# Antibody mutations against a DUF503 domain-containing protein

The target was a DUF503 domain-containing protein from Chloroflexota.

Target sequence: MIVSVCKLFLILPSRSLKDKRRIVRSLTEKAASRFRISVSEVDSNDVPAAAVIGMSSVSSESRHANSIIDRAIEFIQAERPDIEMMDVERETLTGF

Starting antibody Fv, numbered sequentially along each chain: VH: QVQLQQPGAELVKPGASVKLSCKASGYLNSWDTFHWVKQRPGRGLEWIGRIFLGRGRAAYNEKFKSKATLQVDKPSSTAYMQLSSLTSEDSAVYYCARGSVKYYSPFAYWGQGTTLTVSS VL: QAVVTQESALTTSPGETVTLTCRSSTGAVADGYIANWVQEKPDHLFTGLIGGTYFRLPGVPARFSGSLIGDKAALTITGGQTEDEAIYFCALTRNMITVFGGGTKLTVL

A model of the two together, with the target as the first chain:
């Protein structure tokens, strides 16, 4: 069993925690629905314009699991061209 | 108060490299950014790129991708821009600007600029 | 890469309202652009005015406001003052890339 995981470190056009939650919920719900993967805000913070989104994909093959995460990242960037991606942390988990 | 300190002038020879510095004072958030901007007479402002303080990740204007390398040193709160293979086209004033994630503003505070002269 | 266009020069008088605009060659500013406004005063004194298209930075006088008008970003100075004579730059950010406009020289007579 292969699990591809990532954290996306995002800067959002938001000046309130309420607006951040709304933007993050919209992104996470759309990505989870589109790619049938687990997507959630992780590492919560009190900075209104900053969010960390975690994603995971499971497959029998590393290439397939990683490809789904790649496409999900591209989807998020295309959906919200007004956000900035500060960093992407990736890991492929094997041996389950 | 946030202040950005840059050297006033640098004189370098064609073909060389130079590393310009921008030292920040005051509170720095790891989500904050440093931006670099080029100004030549009559040419307005050109955005070179930006780098996040916390992660050191940079984004570049495509025009400058092969010319500029951005770095940050978190302990000293200093951003750096290295310019390589210098020509007379690189002679300009180079500003650093600091963004604030709190105010969603990439250009909140500016340094005084460094005048780079590439002399043949 | 987008070309960002601003009026080259505008003239106003003390007490008057003036609006500076900022346009992208690739589409409406509302379509994923974030606009930022910066003031340059003599001897290369740069000051941030507006971030996130709408948000006045701390210490910026209340007469400055940011907005969208049609396909453009706008900086409005309500009741302009002689000290507002400066060059005003728009910077548009989309897909993590920022492009500056050519700047608008505002003269206050």

The structures and binding effects here all came from computation, and none was measured.

## The heavy chain against the target's strands

We began with tyrosine in place of heavy-chain Trp31, which lay against the target's Phe9, Ile11, Ala50, Val52 and Met86. The change was predicted to hurt binding badly. The variant could not be placed reliably on the target, perhaps because a smaller, more polar ring could not cover so broad a hydrophobic patch.

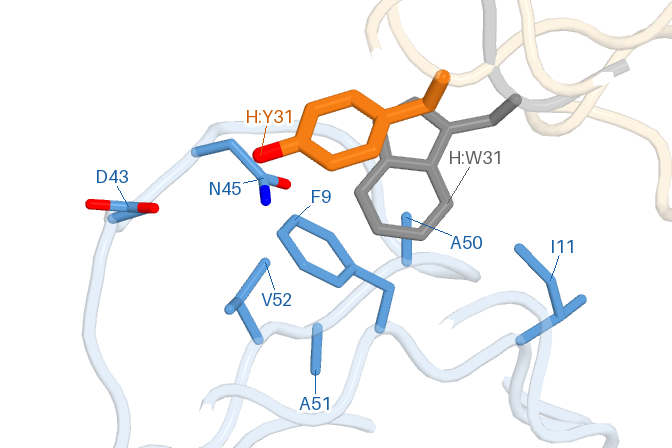
Tyrosine in place of heavy-chain Trp31 near the target's Phe9, Ile11 and Val52, with the old side chain gray, the new one orange and target residues blue. In every panel, a dashed line is a polar contact in that particular model; a bond that most other predictions lack is treated as absent in the text.

Next came leucine in place of heavy-chain Gly56, which had no lasting contact with the target. Predicted affinity was roughly conserved. The leucine made no steady contact either, and although the pose shifted, contacts gained and lost elsewhere apparently balanced out.

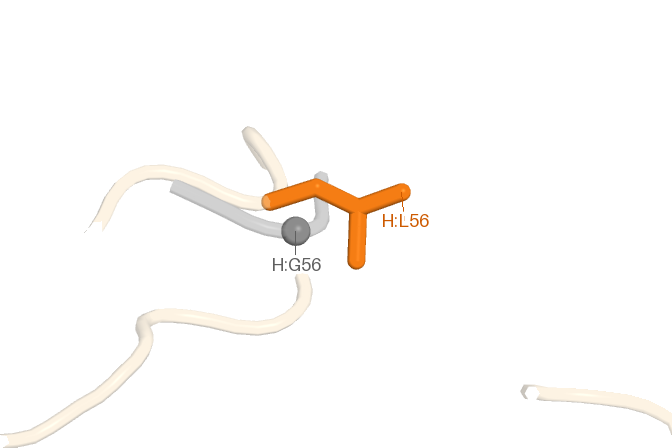
Leucine in place of heavy-chain Gly56, with the parent overlaid on the new pose.

Then we looked at lysine in place of heavy-chain Arg57, which rested on the target's Met86. Taken alone, this variant was expected to bind more tightly, and it became the parent. The lysine lay against the target's Asp87, heavy-chain Arg50 reached Met86, and light-chain Gly32 gained a backbone hydrogen bond to the target's Asp82. Since the charge was unchanged and other contacts were lost, the benefit may have come from the overall rearrangement.

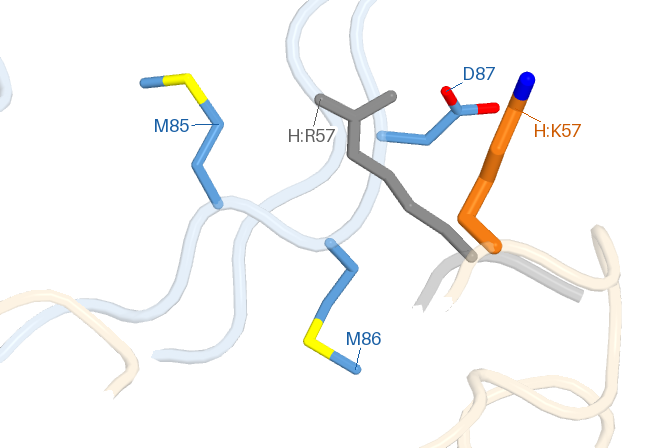
Lysine in place of heavy-chain Arg57, beside the target's Met86 and Asp87.

## CDR-L2 and the heavy-chain loops

Asparagine in place of light-chain Arg56 altered a residue that only grazed the target's Arg15. The computed verdict was neutral, so the parent stayed. The asparagine held no steady contact, suggesting that this position contributed little.

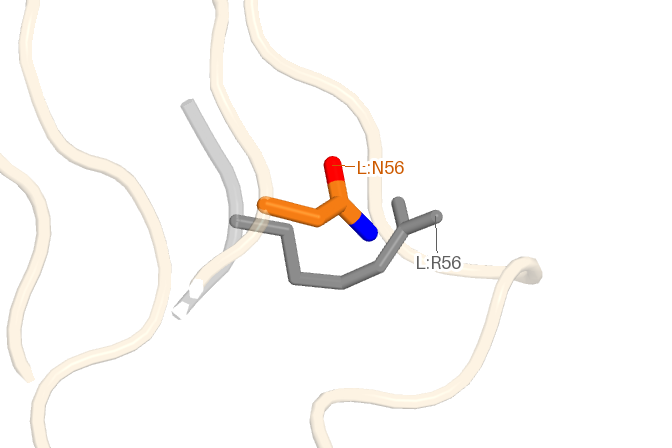
Asparagine in place of light-chain Arg56.

Another variant had isoleucine in place of heavy-chain Arg55, which leaned on the target's Phe9 and Asp87 and formed salt bridges with Asp87 and Glu89. The mutation was predicted to weaken binding severely, and no trustworthy pose emerged. A short, branched hydrocarbon probably had little to offer two carboxylates.

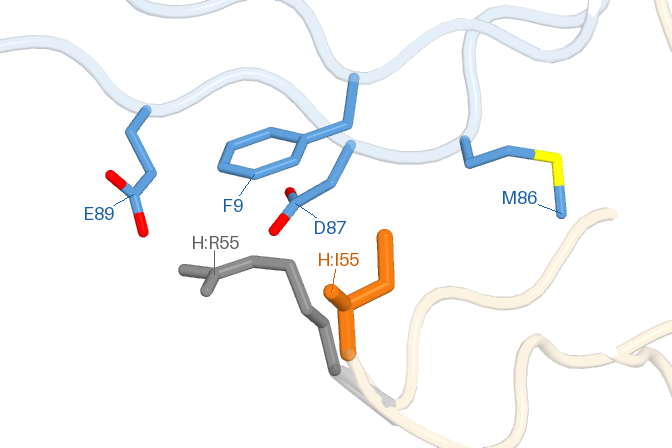
Isoleucine in place of heavy-chain Arg55, overlaid on the parent's pose near the target's Phe9, Asp87 and Glu89.

One position earlier, we tried leucine in place of heavy-chain Gly54, which made no regular contact. Modelled affinity improved, and this variant became the parent. The leucine packed against the target's Phe9, and the added hydrophobic contact apparently outweighed a lost hydrogen bond between heavy-chain Tyr104 and the backbone of the target's Asp82.

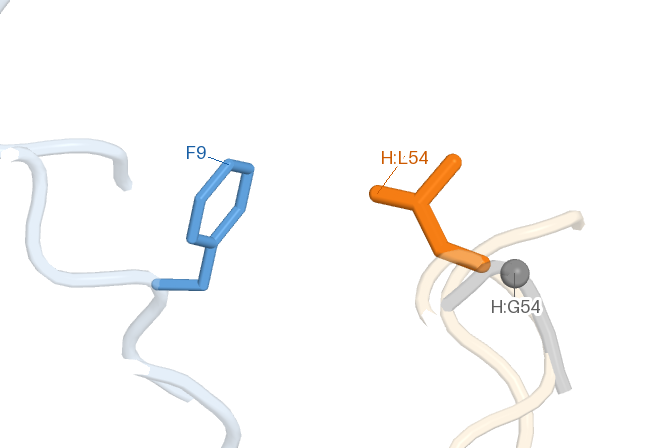
Leucine in place of heavy-chain Gly54, beside the target's Phe9.

In CDR-H3 came isoleucine in place of heavy-chain Val101, which touched the target's Val47. This variant was expected to bind about as tightly as the parent and was not kept. Isoleucine reached the target's Ile11 and Ala49 as well, but either branched side chain seemed adequate here.

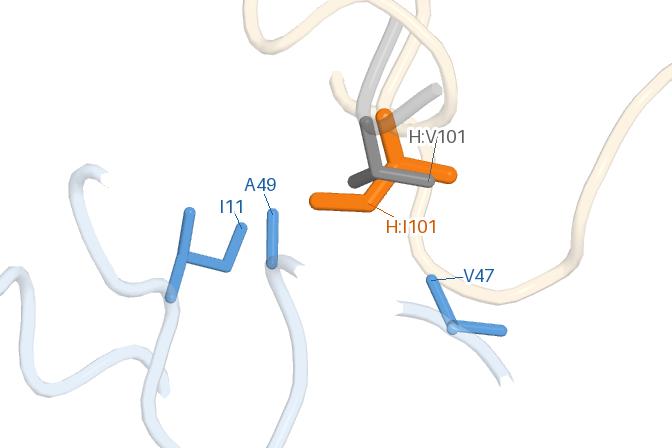
Isoleucine in place of heavy-chain Val101, among the target's Ile11, Val47 and Ala49.

We returned to CDR-H2 with asparagine in place of heavy-chain Arg55, still lying on the target's Phe9 and paired with Asp87 and Glu89. The prediction for binding was unfavorable. Asparagine hydrogen-bonded to Asp87 but reached neither Phe9 nor Glu89, while heavy-chain Lys57 gained a salt bridge to Asp87. Those polar contacts may have cushioned the loss of the arginine.

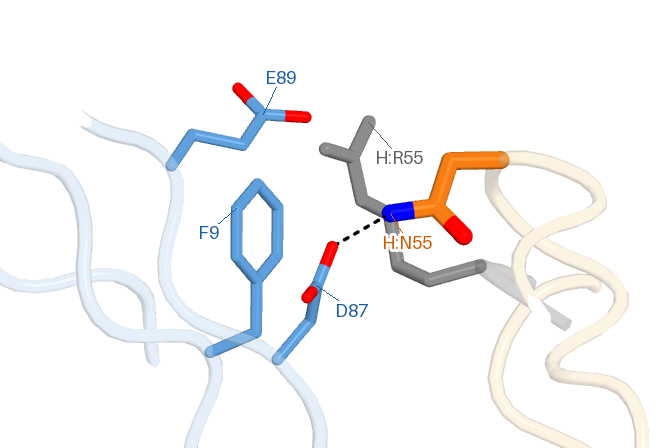
Asparagine in place of heavy-chain Arg55, near the target's Phe9, Asp87 and Glu89.

## Along the target's loops

Leucine in place of light-chain Phe55 replaced a ring that packed against the target's Arg15. The change was predicted to hurt binding. Leucine hardly reached Arg15, and the likely cost was the aromatic face, which can interact favorably with an arginine's positive charge.

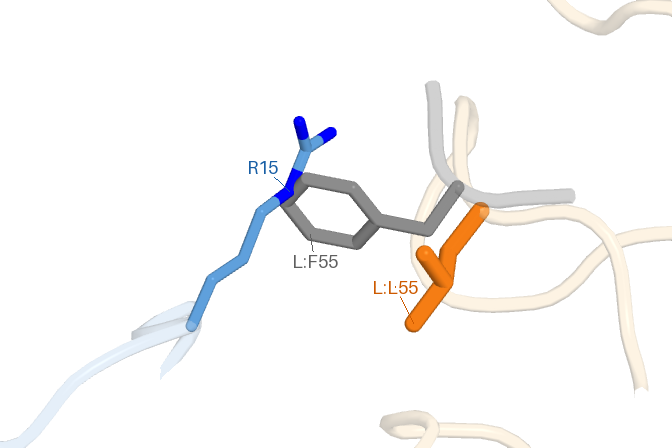
Leucine in place of light-chain Phe55, beside the target's Arg15.

Serine in place of light-chain Asn95 changed a residue whose backbone hydrogen-bonded to that of the target's Pro81. Computed affinity was essentially conserved, and the parent was retained. Serine made the same bond, presumably because it involved neither side chain.

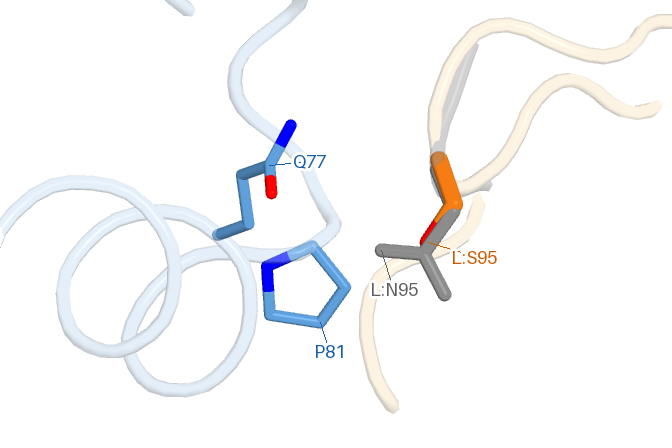
Serine in place of light-chain Asn95, near the target's Gln77 and Pro81.

We then considered histidine in place of heavy-chain Tyr104, which sat against the target's Ile11, Leu12 and Pro13. This variant was expected to bind more tightly and became the parent. Histidine hydrogen-bonded to the backbone of the target's Leu12 and Ser14 while packing against Pro13 and Ala49. Its compact ring, with two nitrogens, probably suited the loop's exposed backbone. Elsewhere, heavy-chain Arg50 gained a hydrogen bond to the backbone of the target's Met86.

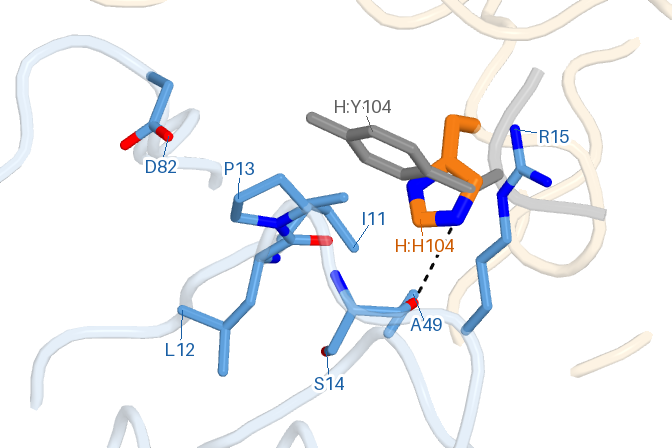
Histidine in place of heavy-chain Tyr104, near the target's Leu12, Pro13, Ser14 and Ala49.

## CDR-H2 and the neighboring loops

Arginine in place of heavy-chain Lys57 restored the original residue where lysine now packed against the target's Asp87 and formed a salt bridge with it. The modelled effect on binding was neutral, and lysine stayed. Arginine made both contacts too, so lysine's earlier advantage seemed to depend on its surroundings.

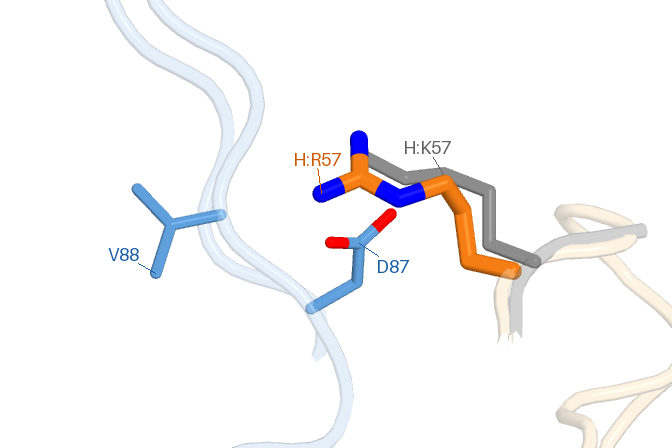
Arginine in place of heavy-chain Lys57, near the target's Asp87 and Val88.

Serine in place of light-chain Thr98 removed a methyl group from a residue with no steady target contact. The mutation was predicted to hurt binding greatly. Serine made no steady contact either, yet three heavy-chain interactions with the target disappeared: Arg50's hydrogen bond to Met86, Lys57's salt bridge to Asp87 and His104's hydrogen bond to Leu12. The threonine may have supported the loops indirectly, though the contacts did not show how.

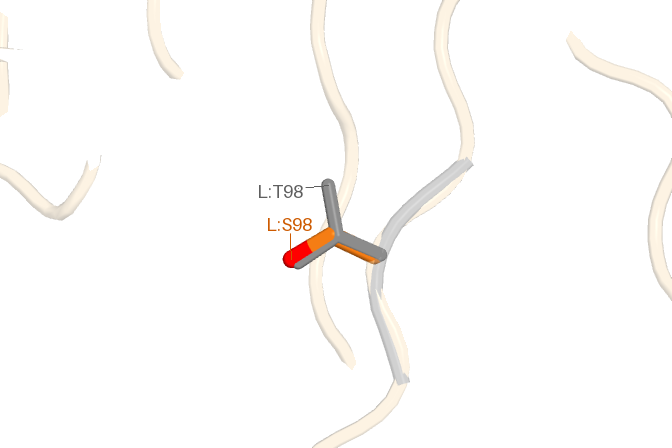
Serine in place of light-chain Thr98, with the parent overlaid on the new pose.

In CDR-H1 we tried phenylalanine in place of heavy-chain Asn29, which just brushed the target's Val47. Predicted affinity was compromised. The ring did pack against Val47, but heavy-chain Trp31 lost the target's Ala51, heavy-chain Phe52 lost Asp87, and heavy-chain Arg50 traded its hydrogen bond to Met86 for packing. The added bulk may have disturbed the fit.

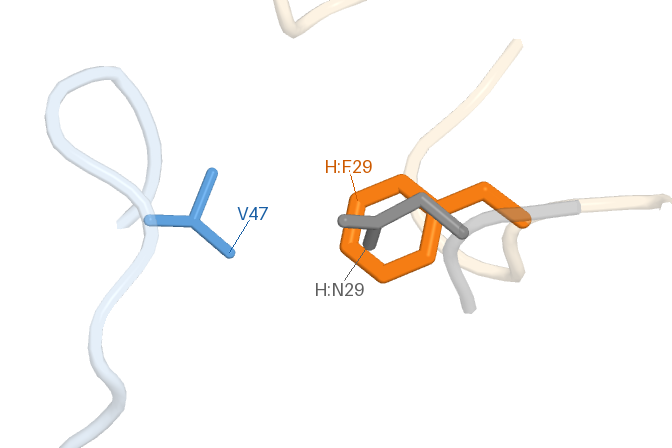
Phenylalanine in place of heavy-chain Asn29, beside the target's Val47.

Tyrosine in place of heavy-chain Arg55 again replaced the residue spanning the target's Phe9, Asp87 and Glu89. This variant was expected to bind far less tightly than the parent. Tyrosine kept only the Phe9 contact. Together with isoleucine and asparagine, it suggested that this position needed a positive charge within reach of both acids.

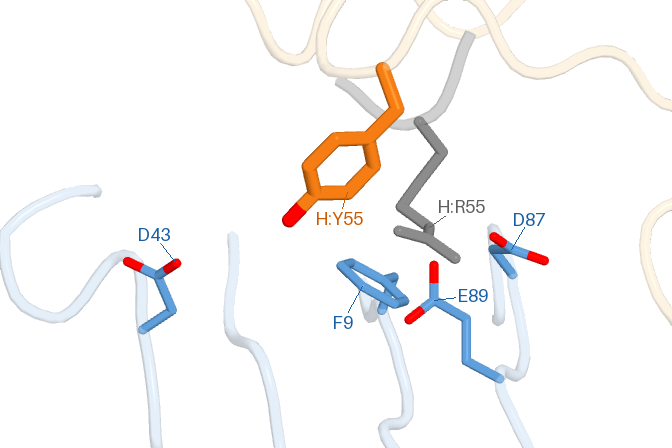
Tyrosine in place of heavy-chain Arg55, near the target's Phe9, Asp87 and Glu89.

Serine in place of heavy-chain Thr33 trimmed a residue in glancing contact with the target's Met86. The computed call on binding was neutral, leaving the parent unchanged. Serine touched Met86 just as lightly, so the methyl group appeared dispensable.

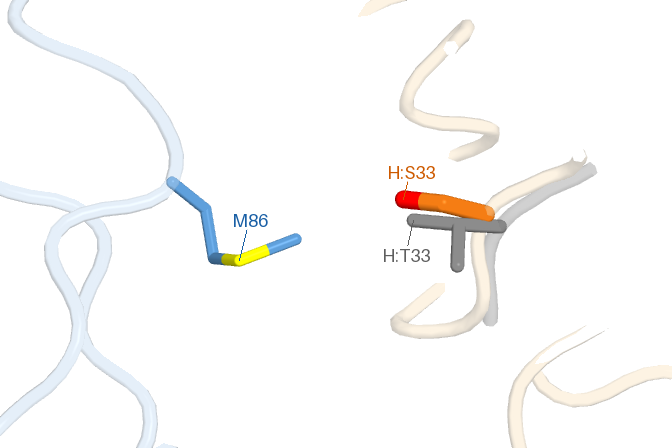
Serine in place of heavy-chain Thr33, beside the target's Met86.

## The interface as a whole

The best design carried three heavy-chain mutations: lysine in place of Arg57, leucine in place of Gly54 and histidine in place of Tyr104. It was predicted to bind far better than the starting antibody, with a confidently modelled interface.

Final sequence: VH: QVQLQQPGAELVKPGASVKLSCKASGYLNSWDTFHWVKQRPGRGLEWIGRIFLLRGKAAYNEKFKSKATLQVDKPSSTAYMQLSSLTSEDSAVYYCARGSVKYHSPFAYWGQGTTLTVSS VL: QAVVTQESALTTSPGETVTLTCRSSTGAVADGYIANWVQEKPDHLFTGLIGGTYFRLPGVPARFSGSLIGDKAALTITGGQTEDEAIYFCALTRNMITVFGGGTKLTVL

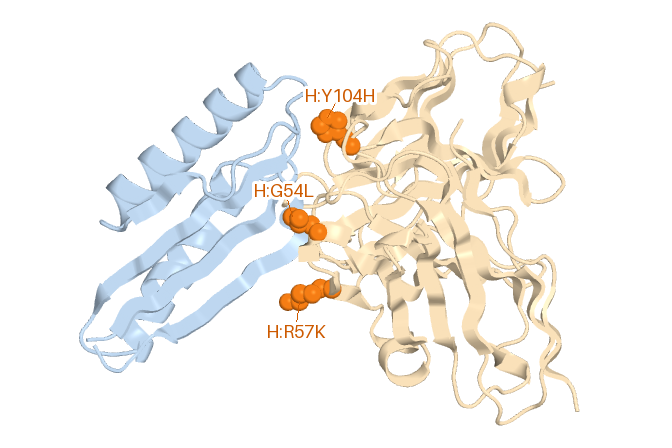
The final complex, with the target pale blue, the binder pale orange and the side chains that differ from the start as orange spheres.

On the target's hydrophobic strands, the predictions favored tryptophan at heavy-chain position 31 over Phe9, Ile11, Ala50, Ala51 and Val52, with leucine at heavy-chain 54 adding cover on Phe9. Valine or isoleucine served at heavy-chain 101, near the target's Ile11 and Val47. At the acidic edge, they favored arginine at heavy-chain 55 for the target's Asp87 and Glu89, accompanied by lysine or arginine at heavy-chain 57. Heavy-chain Arg50 and Phe52 and light-chain Ile34 and Met96 also lined the target's stretch from Asp82 to Asp87, but were never varied.

Along the target's loop from Leu12 to Arg15, the predictions favored histidine at heavy-chain 104 for backbone hydrogen bonds and an aromatic ring at light-chain 55 against Arg15. They argued against shrinking heavy-chain Trp31, removing the charge of heavy-chain Arg55, adding a bulky ring at heavy-chain 29, or trimming light-chain Thr98, even though that threonine had no steady hold on the target.